# Nanobody designs against an oxidized purine nucleoside triphosphate hydrolase

The target is oxidized purine nucleoside triphosphate hydrolase from Actinomycetes.

Target sequence: MTFTPVSLCLLTRTAADGRREVLLGRKKRGFGVGKVVGPGGHVESGESAAEAAARETTEETGLAVAVGDLRAAANVTFRFPAKPAWDMRVAVFTGERFAGEARETEELAPRWYPVDALPIDEMWSDNRLWLPQVLEGRRLDAAFVFAEDGETVAESHVAIVAEDWAE

Starting nanobody, numbered sequentially along the chain: EVQLVESGGGLVQPGGSLRLSCAASGRTFSAAMMGWFRQAPGQEREFVALIAPDGKEKDYSDSAKGRFTISRDNAKNTVYLQMNSLKPEDTGVYFCAAIYNIRYGNDYWGQGTQVTVSS

The predicted pose of the binder on its target:
């Protein structure tokens, strides 16, 4: 079973009014256009998952983030039995330190969302099962199996990782 | 970035055949799923065929099954669509796409090649 290696970067900040926010964006092109996702993408040969997270964040939002400022927060596997080539393992990182201002690119229209008011209905269906917990600071492993439509969660498993998450 | 250039379109009579090619340059071609999509005037772009990075898994729309074959040559960074038994409803602009994963990051698209099937 082969999983495409993918990274996802969830930058957070505290707004002037004290609300915590996460940087997400509306995908402008391609598969899943219109969905709200975090910056991320394919982990390239010779690149660590954290390096890919930082690179994709800059390419998609213009923000600069150092690899050393990212923390591993989750590993999420997606399986698509009807389309196995879609299988991916997503290394999820969080970070609070970055430079610059998020800007719209050809790939993503970034926006800061309150972490207590995530646009769940505009995101992929699995996000409601794991994303809020990650943003609360939990570290987790998750696995999702999708129905033939590639969008409906058929099976799910979410496990909070004990304090010794290493990667 | 990936740049994609389609070729092989043209005018053909119903029942005829065409072979489309898509030459890729830039990012690693062999890591991407490659696909063909088409768009008729006034219609949304629709899925035609998809091929896994290693070439082993292929997926087709209902309208393409049995008539079209997608293939790839990773040594030449090229993906192909063999179209047989063409029908007027196959008319449209055919786009090559490079898809590294279905969720995150960008998909890359060519400029398209016109296929016209008319009696």
């Amino acid at each position: 079973m082969t999983f495409t290696p993918v990274s996802l970067c969830l930058l957070t900040r505290t707004a002037a009014d004290g609300r915590r926010e996460v940087l997400l964006g509306r995908k402008k092109r391609g598969f899943g256009v219109g969905k709200v996702v975090g910056p991320g993408g394919h982990v390239e040969s010779g690149e660590s998952a954290a390096e890919a997270a930082a690179r994709e964040t800059t390419e998609e939002t213009g923000l600069a983030v150092a690899v050393g400022d990212l923390r591993a927060a989750a590993n999420v596997t997606f399986r698509f039995p009807a389309k196995p080539a879609w299988d991916m393992r997503v290394a999820v990182f969080t970070g609070e330190r970055f430079a610059g201002e998020a800007r719209e690119t050809e790939e993503l229209a970034p926006r800061w969302y309150p972490v207590d008011a995530l646009p769940i209905d505009e995101m992929w269906s699995d996000n409601r099962l794991w994303l809020p917990q990650v943003l609360e600071g939990r570290r987790l492993d998750a696995a999702f199996v999708f129905a033939e439509d590639g969008e409906t969660v058929a099976e799910s498993h979410v496990a909070i990782v004990a304090e010794d998450w290493a990667e | 970035e990936v740049q994609l250039v389609e070729s092989g379109g043209g005018l053909v009579q119903p029942g005829g055949s065409l072979r489309l090619s898509c030459a890729a340059s830039g990012r690693t071609f062999s890591a991407a799923m490659m696909g063909w999509f088409r768009q008729a005037p006034g219609q949304e772009r629709e899925f035609v065929a998809l091929i896994a990075p290693d070439g082993k898994e292929k997926d087709y729309s209902d309208s393409a099954k049995g008539r079209f074959t997608i293939s790839r040559d990773n040594a030449k960074n090229t993906v192909y669509l063999q179209m047989n038994s063409l029908k007027p409803e196959d008319t449209g602009v055919y786009f090559c796409a490079a898809i590294y994963n279905i969720r995150y990051g960008n998909d890359y698209w060519g400029q398209g090649t016109q296929v016209t099937v008319s009696s």

All structures and binding effects are computed predictions that await experimental testing.

## 1. D59R

The predicted interaction with the target is essentially unaffected by D59R. In the binder's CDR2, D59 forms a salt bridge with target K83, whereas arginine only rests against that lysine. Tolerance of a charge reversal suggests that this bridge contributes little. The starting design remains the baseline.

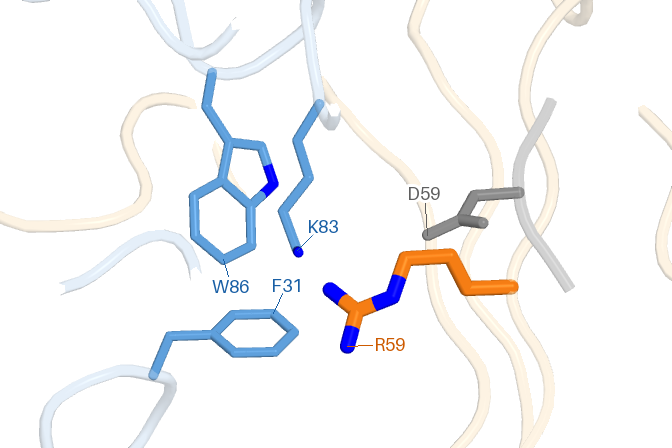
D59R near target F31, K83 and W86, with the old side chain gray, the new one orange and target residues blue. Throughout, dashed lines are the polar contacts of just the one model drawn; some don't hold up in repeat predictions, and the text doesn't count them.

## 2. E57Q

The E57Q mutant looks like an improvement in predicted binding and becomes the baseline. Both side chains at this CDR2 position hydrogen-bond to the backbone of target A85, but packing shifts from target P84 to K83 and A85. A neutral amide may settle more easily against this patch, since it costs less to remove from water than a carboxylate.

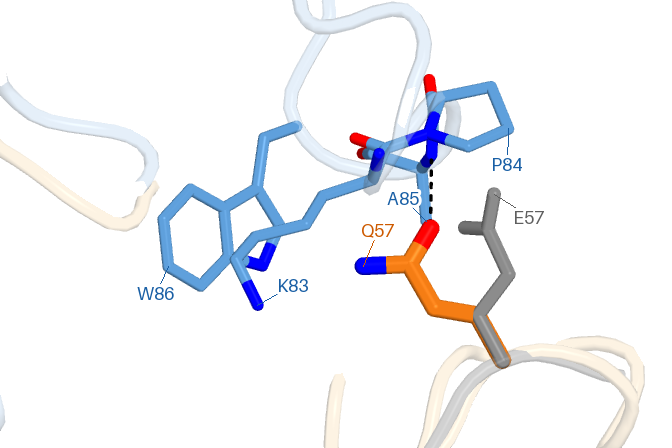
E57Q near target K83, P84, A85 and W86, with the old binder laid onto the new pose.

## 3. G105P

When G105P is introduced into the baseline, modelled binding holds steady. The backbone of G105, in CDR3, hydrogen-bonds to target G40 and E60. Proline, which has no backbone NH, loses both bonds and lies against target E60 and E107, while binder N106 exchanges its contacts with target E59 and E107 for E56. These gains and losses may cancel, and glycine is retained.

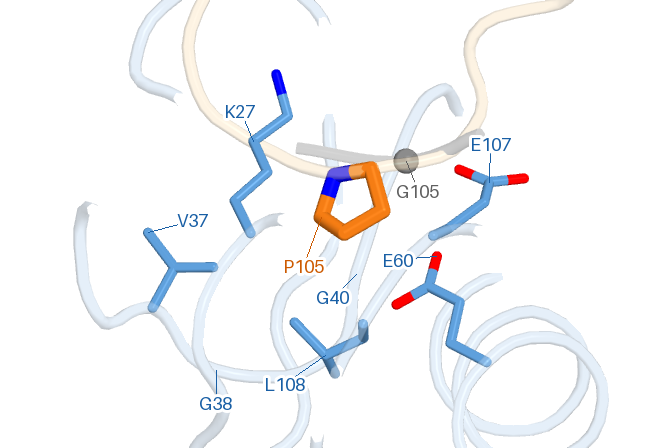
G105P near target K27, V37, G40, E60 and E107.

## 4. Y100R

The Y100R variant shows improved predicted binding and is carried forward. Tyrosine at this CDR3 position simply leans on target H42. Arginine keeps that contact, adds a hydrogen bond to the histidine and forms a salt bridge with target E44. A long polar side chain appears to suit this pair, even though binder D107 loses its salt bridge with target K27.

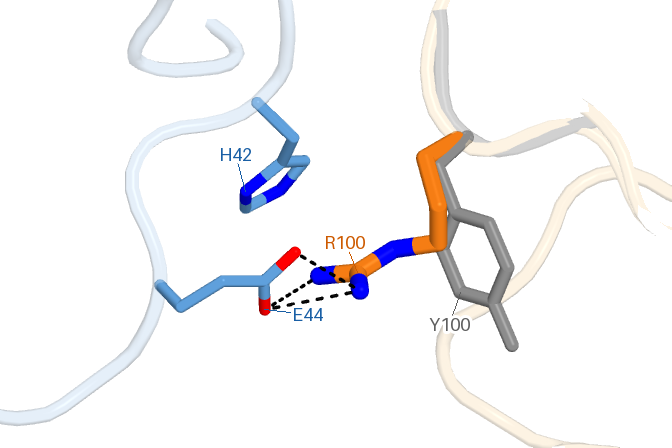
Y100R beside target H42 and E44.

## 5. Q57E

Predicted affinity is compromised by the reversion Q57E, so glutamine stays. The restored glutamate touches only target K83, giving up both the packing against A85 and the hydrogen bond to its backbone. Glutamine is thus preferred with either tyrosine or arginine at binder position 100, despite the positive charge on nearby target K83.

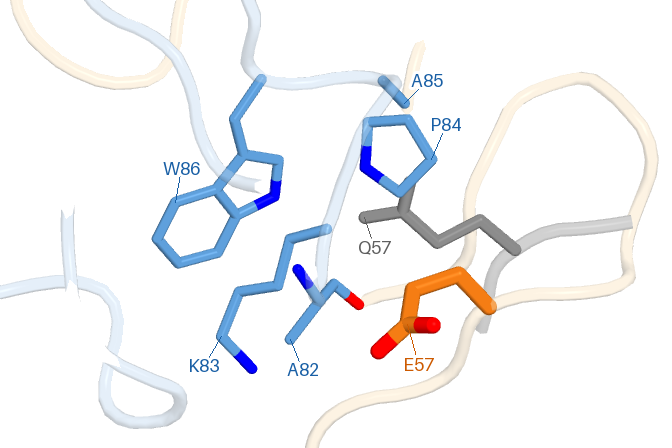
Q57E near target K83, P84, A85 and W86.

## 6. R103M

The modelled interaction suffers with R103M, and the baseline is unchanged. R103, in CDR3, lies against target F78, M88 and W124 and forms a salt bridge with D126. Methionine preserves all of that packing but cannot pair with the aspartate. The site therefore seems to need a positive tip as well as a long hydrocarbon stem.

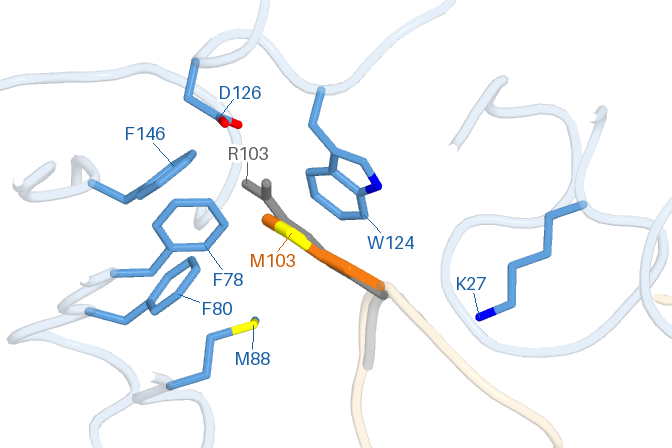
R103M among target F78, M88, W124 and D126.

## 7. I102F

The I102F mutant looks like a step backward in predicted binding and is not kept. I102, in CDR3, sits among target F31, W86 and M88, and phenylalanine also reaches F80 and W124. The added contacts do not explain the decline. The larger ring may disturb the surrounding fit, as binder N101 loses target M88 and binder M33 loses target A85.

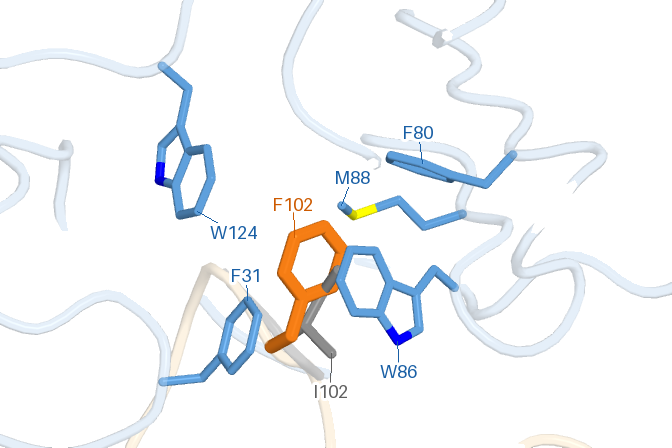
I102F among target F31, F80, W86, M88 and W124.

## 8. N101S and I102F

When N101S and I102F enter the baseline together, predicted binding declines sharply, and the pair is dropped. F102 makes the same contacts as it does alone. Its CDR3 neighbor N101 packs against target V6 and M88, whereas the shorter serine merely grazes T4, V6, G41 and H42. Because I102F alone costs less, the serine probably adds to the loss, at least alongside F102.

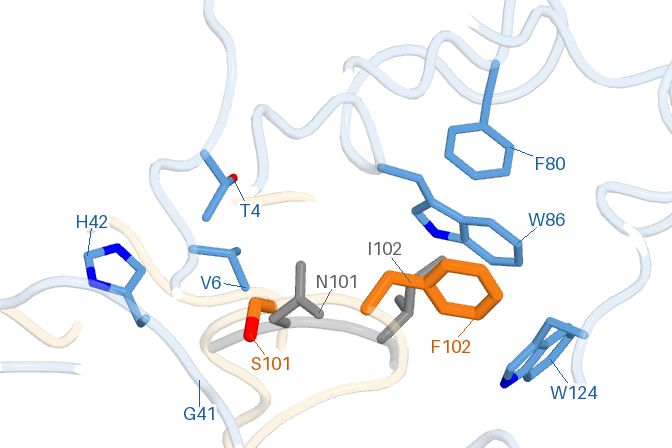
N101S and I102F near target T4, V6, G41, H42, F80, W86 and W124.

## 9. N101T

The N101T variant shows reduced computed binding, so asparagine is retained. Threonine keeps target V6 and picks up G41, but it no longer reaches M88, and binder I102 also loses that methionine. Together with the serine design, this suggests that short hydroxyl side chains fill the position less well than asparagine.

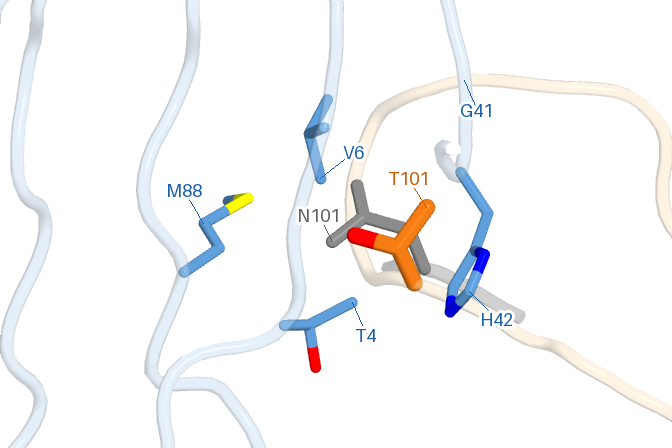
N101T near target T4, V6, G41, H42 and M88.

## 10. R27F and D59S

Predicted affinity is lower with R27F and D59S, and neither is adopted. In this baseline, binder position 27 in CDR1 has no stable target contact as either residue. D59 bridges to target K83 and touches W86, but serine hardly reaches either, and binder Q57 loses its hold on target A85. Weaker CDR2 packing is a plausible cause, although the two mutations are not separated.

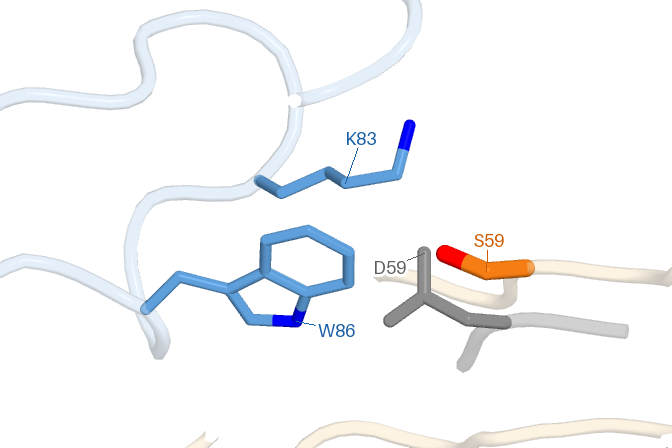
D59S beside target K83 and W86.

## 11. R100Q

The computed interaction is about the same with R100Q, and arginine stays in the baseline. Glutamine still packs against target H42 but loses the hydrogen bond to it and the salt bridge with E44. Binder D107 regains its bridge to target K27, which may compensate. A positive charge at position 100 therefore appears dispensable.

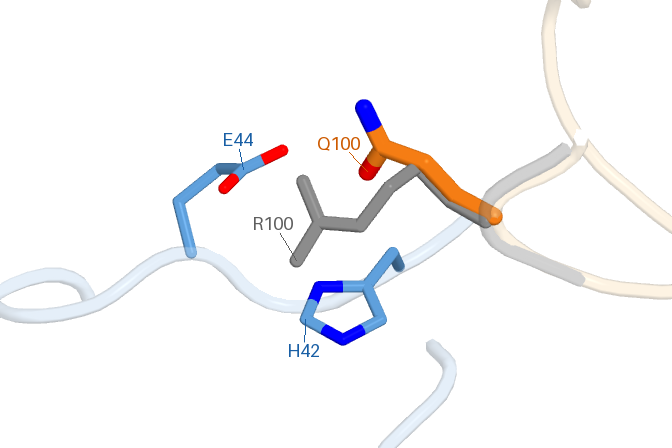
R100Q beside target H42 and E44.

## 12. M33F and D59E

The double mutant M33F and D59E looks like an improvement in modelled binding and becomes the baseline. In CDR1, phenylalanine covers target A85 and W86 as methionine does, but with a rigid aromatic surface. The longer glutamate keeps the salt bridge with target K83 and the W86 contact, and adds packing along the lysine. Binder D107 and W109 also gain hydrogen bonds to target E107. Neither mutation is tested alone, so the gain belongs to the pair.

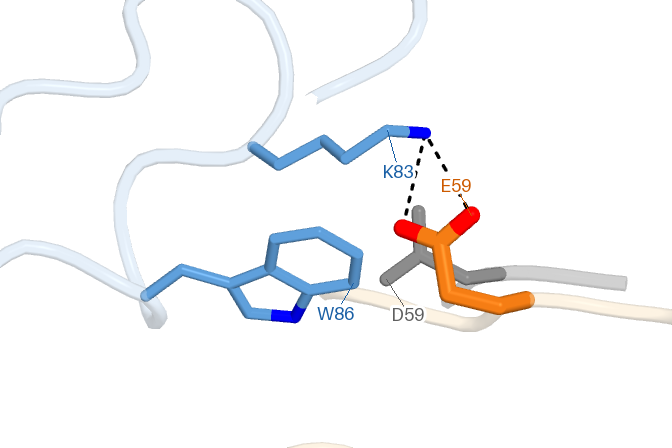
D59E beside target K83 and W86.

## 13. Y104T

When Y104T is introduced, predicted binding falls steeply, and tyrosine is kept. Y104, in CDR3, spans a largely hydrophobic surface formed by target V6, L8, V37, G40 and M88. Threonine retains only G40, with a new hydrogen bond to its backbone. That bond and those gained by binder G105 and N106 apparently cannot replace the ring's broad packing.

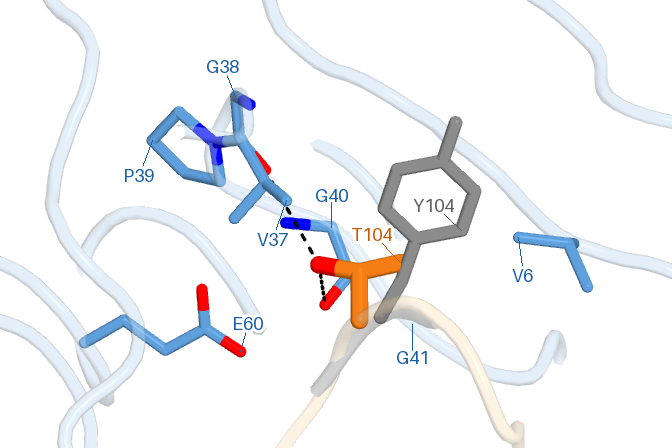
Y104T near target V6, V37, G40 and E60.

## 14. Q57M and Y104M

The variant carrying Q57M and Y104M shows greatly reduced predicted binding and is set aside. Binder M57 touches target K83 and W86 but loses A85, including the backbone hydrogen bond. Binder M104 keeps target V6, L8 and G40 but misses V37 and M88. The result is consistent with a need for the tyrosine ring, although either mutation could be responsible.

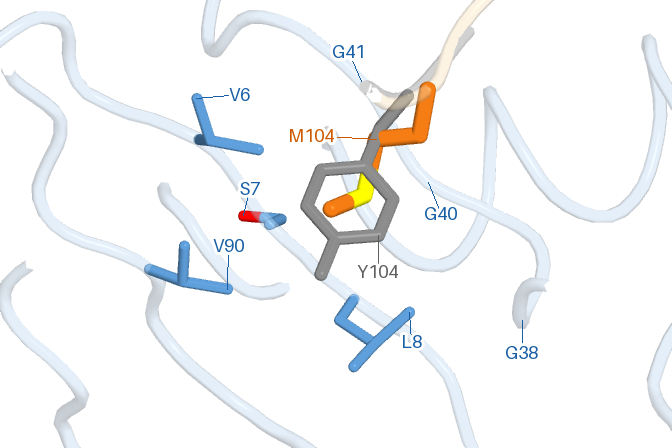
Y104M near target V6, L8, G40 and V90.

## 15. R100I

Modelled affinity is compromised by R100I, so the baseline stands. Isoleucine touches target H42 but forms neither the hydrogen bond to it nor the salt bridge with E44. Glutamine loses the same interactions without penalty in the previous baseline, so their loss is an incomplete explanation. A branched, nonpolar side chain may simply be a poor match for this polar patch.

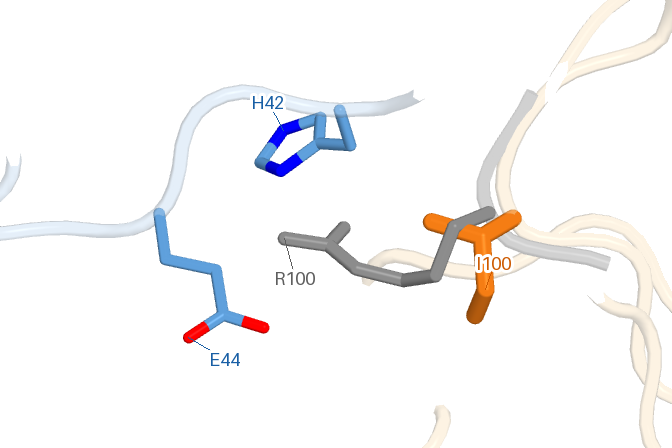
R100I beside target H42 and E44.

## 16. I102E

The predicted interaction suffers severely with I102E, and isoleucine is retained. Glutamate keeps only target W86, losing F31 and M88, and binder N101 also loses M88. Placing a carboxylate among nonpolar side chains, with no positive partner, is the likely cost.

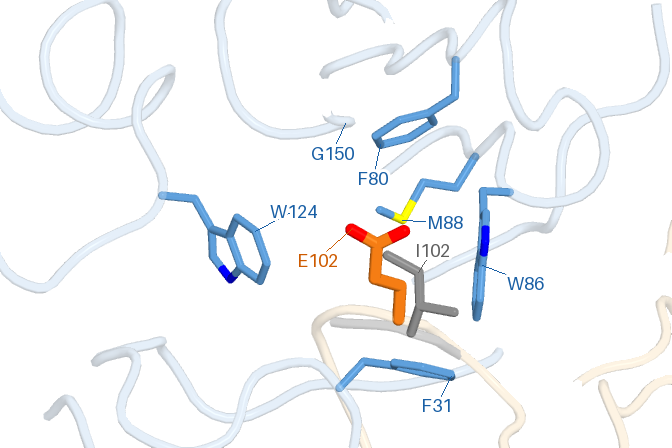
I102E near target F31, F80, W86 and M88.

## Final design and target preferences

The best design overall is design 12, which carries M33F, E57Q, D59E and Y100R. It is predicted to bind far better than the starting nanobody, and its interface is modelled with confidence.

Final sequence: EVQLVESGGGLVQPGGSLRLSCAASGRTFSAAFMGWFRQAPGQEREFVALIAPDGKQKEYSDSAKGRFTISRDNAKNTVYLQMNSLKPEDTGVYFCAAIRNIRYGNDYWGQGTQVTVSS

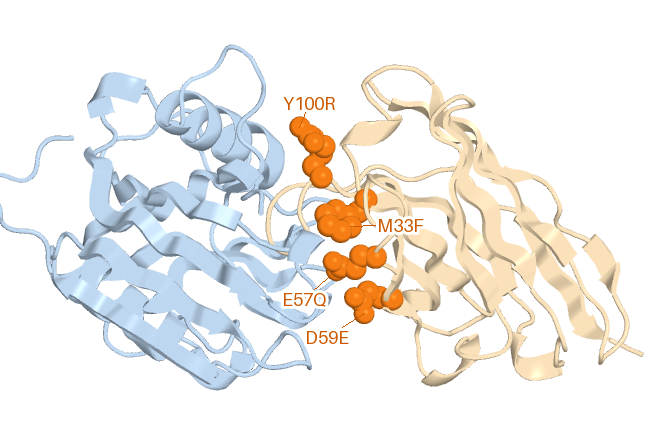
The final complex, with the target pale blue, the binder pale orange and side chains that differ from the start shown as orange spheres.

The predictions favor an interface centered on CDR3. Binder position 104 is best served by a large ring, here tyrosine, across target V6, L8, V37, G40 and M88. Position 102 suits a medium-sized hydrophobic residue against target F31, W86 and M88, and position 103 suits an arginine that both packs and pairs with target D126. Asparagine is preferred at 101, and a long polar residue, arginine or glutamine, at 100 beside target H42. Position 105 accepts glycine or proline.

Around target K83, A85 and W86, the predictions favor neutral glutamine at binder position 57 and the combination of F33 with E59, although the charge at 59 seems to matter little. They argue against shrinking Y104 or N101, placing an acid or a bulky ring at 102, removing the charge from 103, and using glutamate at 57 or a hydrophobic residue at 100.